# Fitting a minibinder to a Bacteroides AbiEii toxin

Our target is a nucleotidyl transferase from Bacteroides, the AbiEii toxin of a type IV toxin-antitoxin system. We may be looking at just one domain of it.

Target sequence: MVKVPFSMENSWFSGNSVLTTYVLDELLGTKLRALYQRKKGRDLFDLYKALSTTEVDPEIIVRCYKRYMDFSVSKPPTYKQFMQNMESKMIDPDFMGDMENLLHSDEIYDIQKAYEIVKEKIIDRLIE

The site is mostly helical, with a nonpolar stretch beside a cluster of charged side chains. Facing it are the second and third helices of a 63-residue minibinder.

Starting binder: MKEQIAKLEILMQSKDPAVKLAAEIWHRELVEIEENIGNPKYKEDAIIYSGQAQALIDIQFNQ

This is the structural model for those sequences.
């Protein structure tokens, strides 16, 4: 079942930039789900890039993630399960090497730093 | 979904960093979903990402 990703609550107000921001936050909620459910380092990169280059709201991202997991799986992962999953991925060559086709030669990407930032801003909100 | 992919390729040139990043991410996801038609692992993603991408497209192209 597909719902319109955001409500039509006077959506032209404050322009398309407010609406665009909500769309990106919702996308990143589904990326947080993907980060857990699949073994693709690009999912970590996308979250990091959004946090570092755009005005995203981690609270909205996590809310969207939780809504998603409640409809998608019978039991969403706990924070402990999420962290164990990530620690395994951070030593997995397939996860760590996934970015090779996404980076051009002059782009600097520190995946350890990216994980620390995504953990601090987003994943740690799952502790509750 | 091919039409969405083509429009996302235009939006990947956007000077708005949020539009550009969202378009790049959805383009990558929709291309992968197109390559995996029939795989049940992608069924929910196909519905969700296509809807999200269409919302961005509608905003940016004024329909």

Every structure here, and every gain or loss in binding, comes from computation, and none has been checked by measurement. Each variant is made from the best design so far and compared with it.

## The second helix and its neighbors

We begin with glycine in place of Leu21, asparagine in place of Ile25 and threonine in place of Tyr49 on the binder. Predicted affinity is far lower. Originally, Leu21 rests against the target's Lys49 and Ala50, Ile25 against its Leu27 and Asp46, and Tyr49 against that same Leu27. The variant has no reliable placement, plausibly because all three swaps remove nonpolar surface.

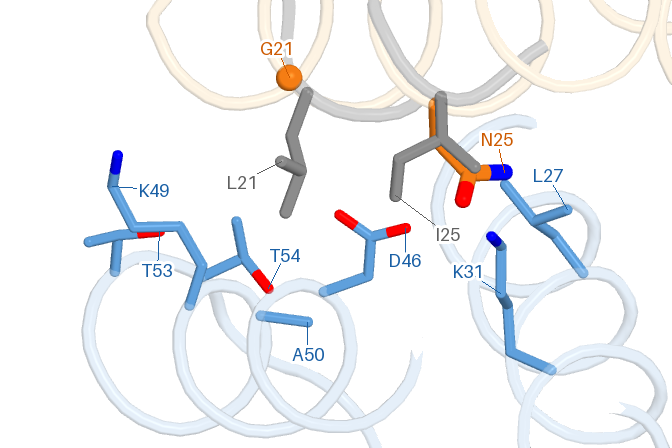
Asparagine in place of Ile25 and glycine in place of Leu21 are laid onto the earlier pose, with old side chains gray, new ones orange, and target residues including Leu27, Asp46, Lys49 and Ala50 blue. The close-ups each come from a single predicted structure, whose polar contacts are dashed; some don't hold up in repeat predictions, and the text doesn't count them.

Next come methionine in place of Ala22 and glutamine in place of Asp45. The calculation favors this pair, and we carry both forward. Alanine only grazes the target's Leu24 and Leu27, whereas methionine settles against both and against its Val23. A long, flexible side chain seems suited to this greasy patch. Position 45 gives up its salt bridge to target Arg33, but the binder's Glu44 takes over, and its Gln52 gains a hydrogen bond to target Tyr68. We cannot credit either swap alone.

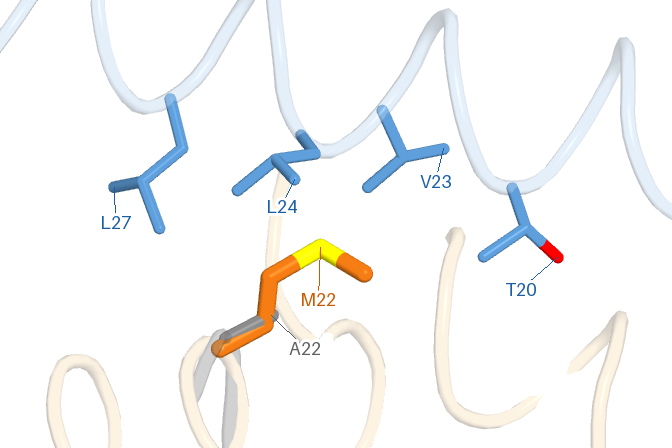
Methionine in place of Ala22 is shown with target Thr20, Val23, Leu24 and Leu27.

## Along the third helix

With threonine in place of Ala55, predicted affinity is essentially unchanged. Both side chains merely skim the target's Val23, so the added hydroxyl and methyl groups apparently find little to do. Alanine stays.

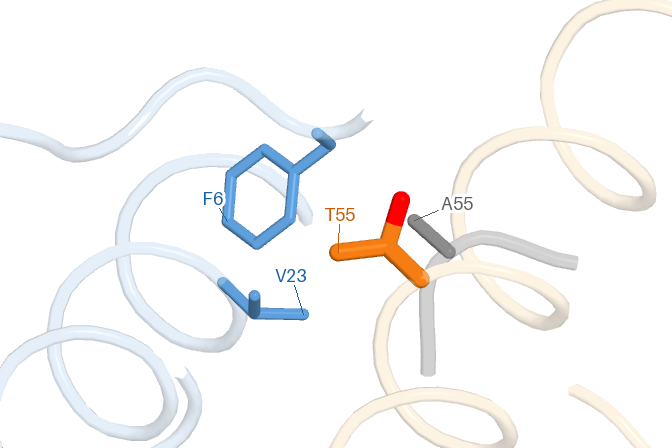
Threonine in place of Ala55 appears with target Phe6 and Val23.

What about arginine in place of Gln52? It is disfavored by the calculation. The hydrogen bond to target Tyr68 disappears, and arginine only brushes target Thr30. The binder's Met22 and Trp26 also lose some packing, which suggests that the longer, charged side chain unsettles the surrounding fit.

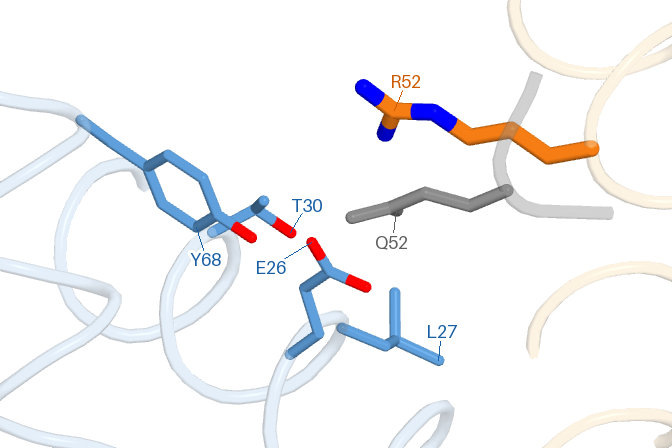
Arginine in place of Gln52 is drawn with target Glu26, Leu27, Thr30 and Tyr68.

## Across the binding face

Now take glycine in place of Ala18, arginine in place of Ile25 and methionine in place of Ile59. The calculation strongly disfavors them. Ala18 has only glancing contacts, but Ile25 lies against target Leu27 and Asp46, and Ile59 against target Leu19. No dependable pose emerges, so we have no new contacts to read. Glycine may weaken the helix, and arginine may bring a charge too near the target's leucine.

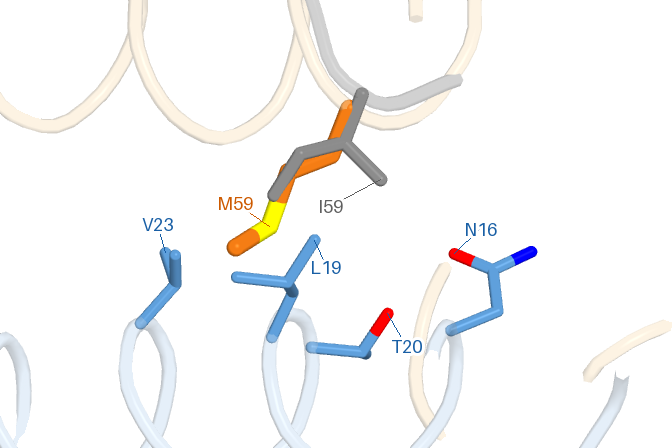
Methionine in place of Ile59 is overlaid on the earlier pose, with target Asn16, Leu19, Thr20 and Val23.

The next variant has valine in place of Leu21, proline in place of Tyr49 and valine in place of Gln52. Its predicted affinity is much lower. Val21 keeps target Ala50 but trades the target's Lys49 for Thr54. Pro49 loses the tyrosine's light contacts, and Val52 cannot hydrogen-bond to target Tyr68. The whole binder shifts. Proline lacks the backbone hydrogen that holds a helix together, making it a reasonable suspect among the three.

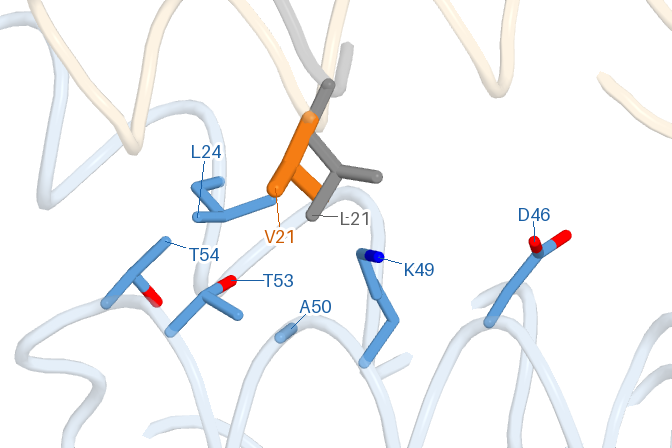
Valine in place of Leu21 is shown near target Lys49, Ala50 and Thr54.

## The ends of the helices

Consider leucine in place of Pro17, leucine in place of Ala55 and asparagine in place of Ile59. Predicted affinity is lower. Positions 17 and 55 remain at the fringe of contact. Asn59 keeps target Leu19 and adds packing and a hydrogen bond with target Asn16, while the binder's Tyr49 settles onto target Leu27. These contacts do not explain the loss.

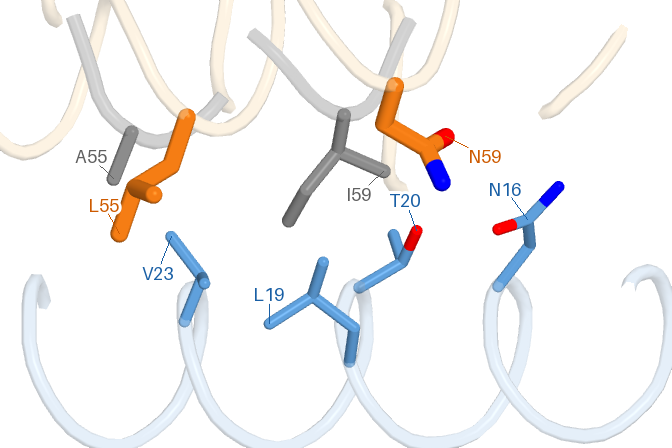
Asparagine in place of Ile59 and leucine in place of Ala55 appear with target Asn16, Leu19, Thr20 and Val23.

Then we have lysine in place of Pro17, methionine in place of Glu44 and tyrosine in place of Ile59. This set is disfavored by the calculation. Lysine, like proline, hardly reaches target Thr53 and Thr54. Methionine forfeits the salt bridge to target Arg33. Tyrosine leaves target Leu19 for Asn16, hydrogen-bonding to its backbone. Either lost contact could outweigh the new one.

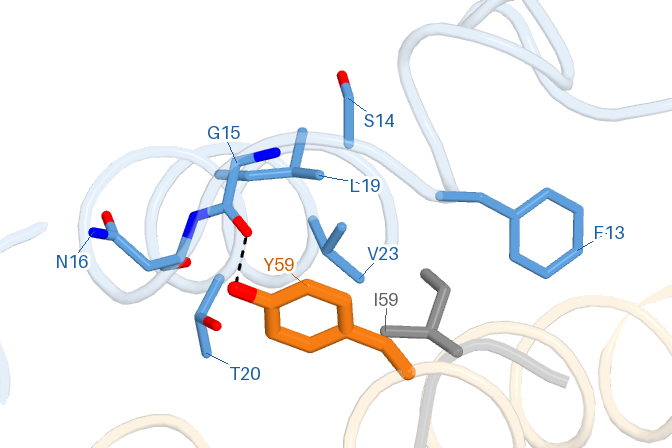
Tyrosine in place of Ile59 is drawn near target Phe13, Asn16, Leu19 and Thr20.

## Around the target's Leu27 and Leu19

Put histidine in place of Ile25 and asparagine in place of Gln52, and predicted affinity is far lower. The binder cannot be placed with confidence. Histidine is probably a poor substitute for isoleucine against target Leu27, and asparagine, one carbon shorter than glutamine, may fall short of target Tyr68.

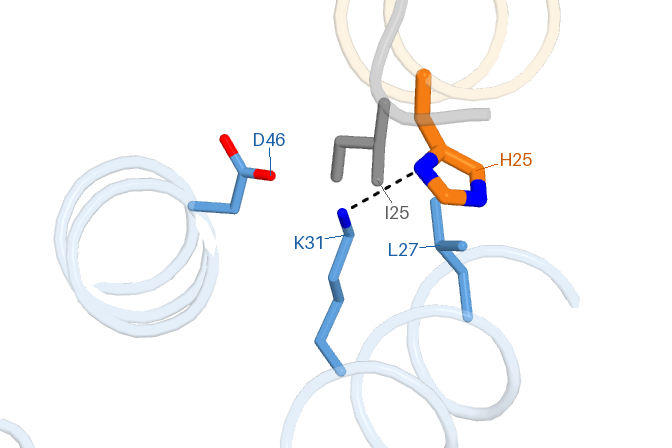
Histidine in place of Ile25 is shown with target Leu27, Lys31 and Asp46.

Another variant pairs lysine in place of Pro17 with leucine in place of Met22. It is strongly disfavored by the calculation. Position 17 stays peripheral, and leucine meets the same target Val23, Leu24 and Leu27 as methionine. Farther away, the binder's Arg28 stops packing against target Arg42, and its Gln52 loses the bond to target Tyr68. Perhaps branched leucine seats the helix differently, though the local contacts do not account for so large a drop.

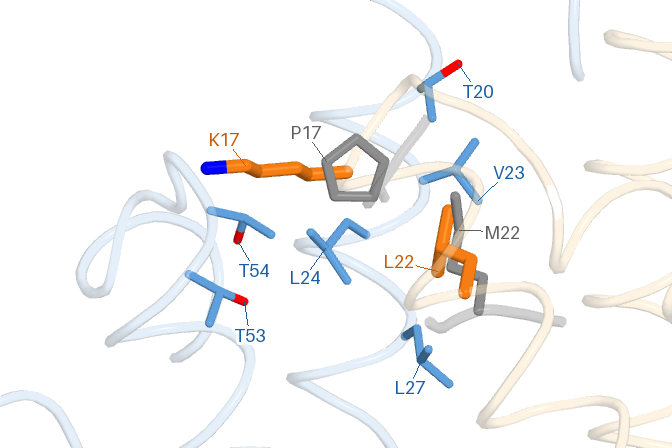
Leucine in place of Met22 and lysine in place of Pro17 appear with target Val23, Leu24, Leu27, Thr53 and Thr54.

On its own, phenylalanine in place of Ile59 gives lower predicted affinity. The ring lies against target Trp12 instead of Leu19, and the binder's Gln52 again loses its bond to target Tyr68. Tyrosine also leaves Leu19, so this spot appears to fit an aromatic ring less well than isoleucine.

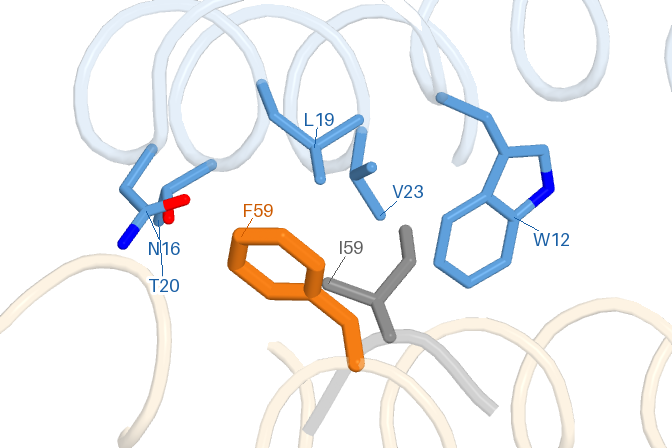
Phenylalanine in place of Ile59 is drawn near target Trp12, Asn16 and Leu19.

## Beside the target's Arg33 and Tyr68

Here we have leucine in place of Gln4, leucine in place of Gln45 and glutamate in place of Gln60. Predicted affinity is higher, and all three swaps join the best design so far. Position 4 makes no lasting target contact either way. Leu45 skims target Arg33 as well as the Arg38 that glutamine grazes, and position 60 still just brushes target Thr20. The benefit may be indirect: the binder's Ile48 now rests on target Tyr68, and its Tyr49 on target Leu27. Leucine's preference for helices might help, but no swap is tested separately.

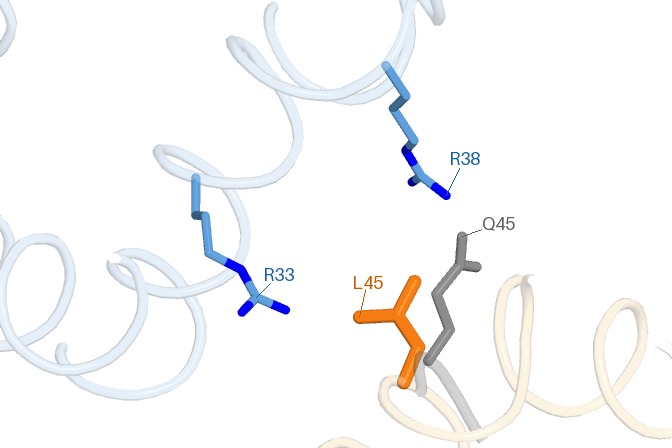
Leucine in place of Gln45 is shown with target Arg33 and Arg38.

With valine in place of Met22 and methionine in place of Ile48, predicted affinity is much lower. The shorter valine keeps target Leu24 and Leu27 but loses Val23. Met48 leaves target Tyr68 and scarcely reaches Arg33. The binder's Glu32 and Glu44 also lose salt bridges to target Lys40 and Arg33, respectively. New contacts with target Thr20 apparently cannot compensate.

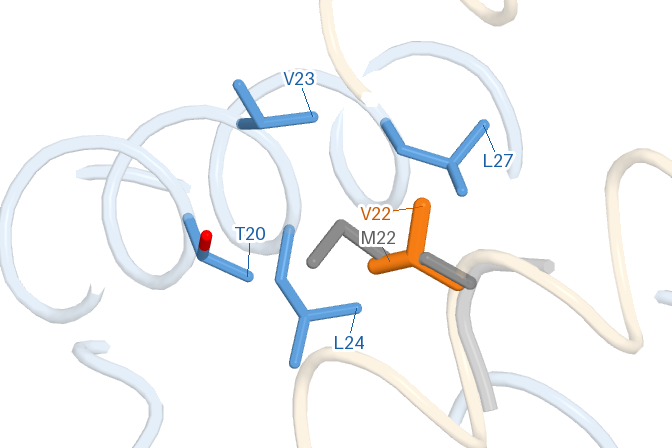
Valine in place of Met22 appears with target Thr20, Val23, Leu24 and Leu27.

Now try tryptophan in place of Ile48. The calculation strongly disfavors it. The ring lies against target Thr30 instead of Tyr68, and the binder moves, losing the salt bridge from its Glu44 to target Arg33 and the packing of its Tyr49 on target Leu27. The likely reading is that isoleucine's compact shape fits here better than a longer or bulkier side chain.

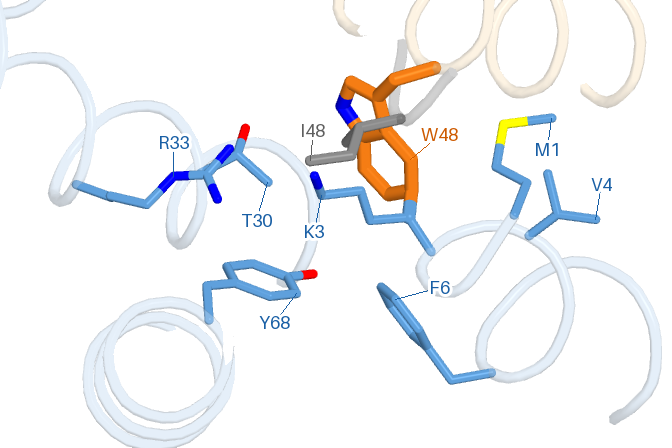
Tryptophan in place of Ile48 is drawn near target Phe6, Thr30, Arg33 and Tyr68.

## The middle of the second helix

We turn to glutamine in place of Leu21 and tyrosine in place of Ile25. Predicted affinity is far lower, and no trustworthy pose emerges. Glutamine puts a polar group where leucine meets target Lys49 and Ala50, while tyrosine may crowd target Leu27 and Asp46. Either could be responsible.

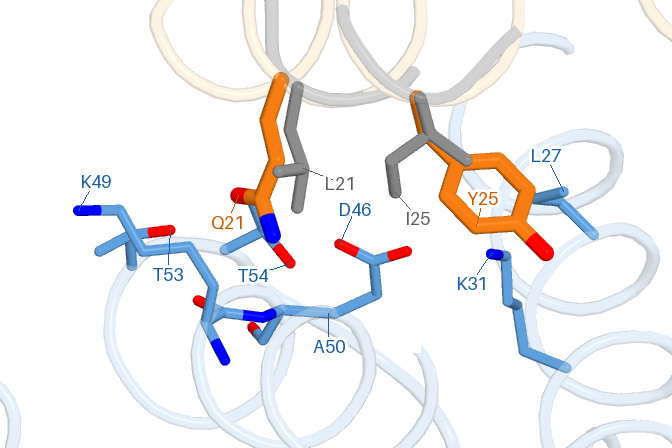
Glutamine in place of Leu21 and tyrosine in place of Ile25 are laid onto the earlier pose, near target Leu27, Asp46, Lys49 and Ala50.

And phenylalanine in place of Trp26? It is favored by the calculation, and we keep it. The smaller ring preserves the contacts with target Val23 and Leu27. Meanwhile, the binder's Ile48 gains packing against target Thr30, and its Gln52 settles against target Glu26 and hydrogen-bonds to that residue's backbone. Trimming the ring may let the neighboring helix sit closer.

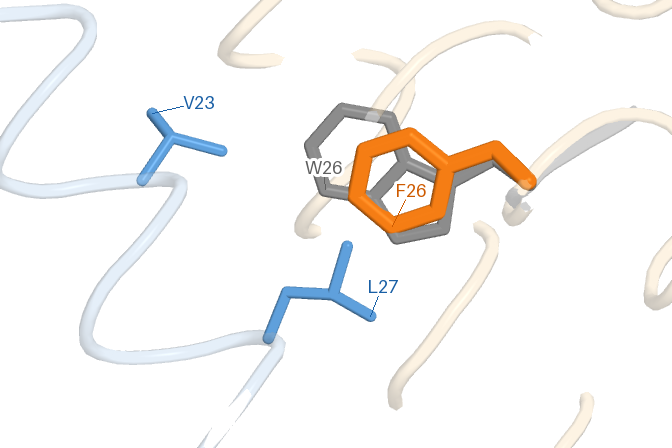
Phenylalanine in place of Trp26 is shown with target Val23 and Leu27.

## The whole interface

That variant is the best overall, with far higher predicted affinity than the start. It carries Leu4, Met22, Phe26, Leu45 and Glu60.

Final binder: MKELIAKLEILMQSKDPAVKLMAEIFHRELVEIEENIGNPKYKELAIIYSGQAQALIDIEFNQ

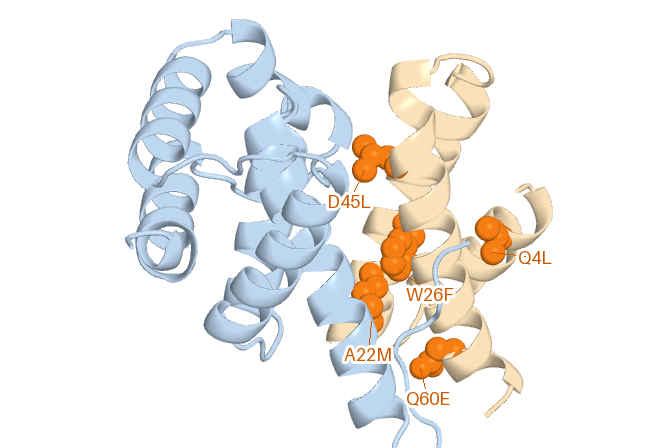
The final complex shows the target in pale blue and the binder in pale orange, with side chains that differ from the start as orange spheres.

So what does this target want? The predictions favor a nonpolar face on the binder's second helix: Leu21 against target Lys49 and Ala50, with Met22, Ile25 and Phe26 gathered around target Leu27. Phenylalanine's advantage over tryptophan rests on a single swap, whereas the case for unbranched methionine at 22 and aliphatic side chains at 21 and 25 comes from combined swaps.

On the third helix, they favor compact isoleucines at 48 and 59, against target Tyr68 and Leu19, and a glutamine at 52 that hydrogen-bonds to target Glu26, Thr30 and Tyr68. The binder's Tyr49 covers target Leu27 and Thr30.

The favored model also pairs charges: binder Arg28 with target Asp46, and binder Glu29, Glu32 and Glu44 with the target's lysines and arginines, though none is tested alone. The calculations argue against aromatic rings at 48 or 59 and arginine at 52. Less directly, they also discourage polar or bulky replacements at 21 and 25, and new glycines or prolines within the binding helices.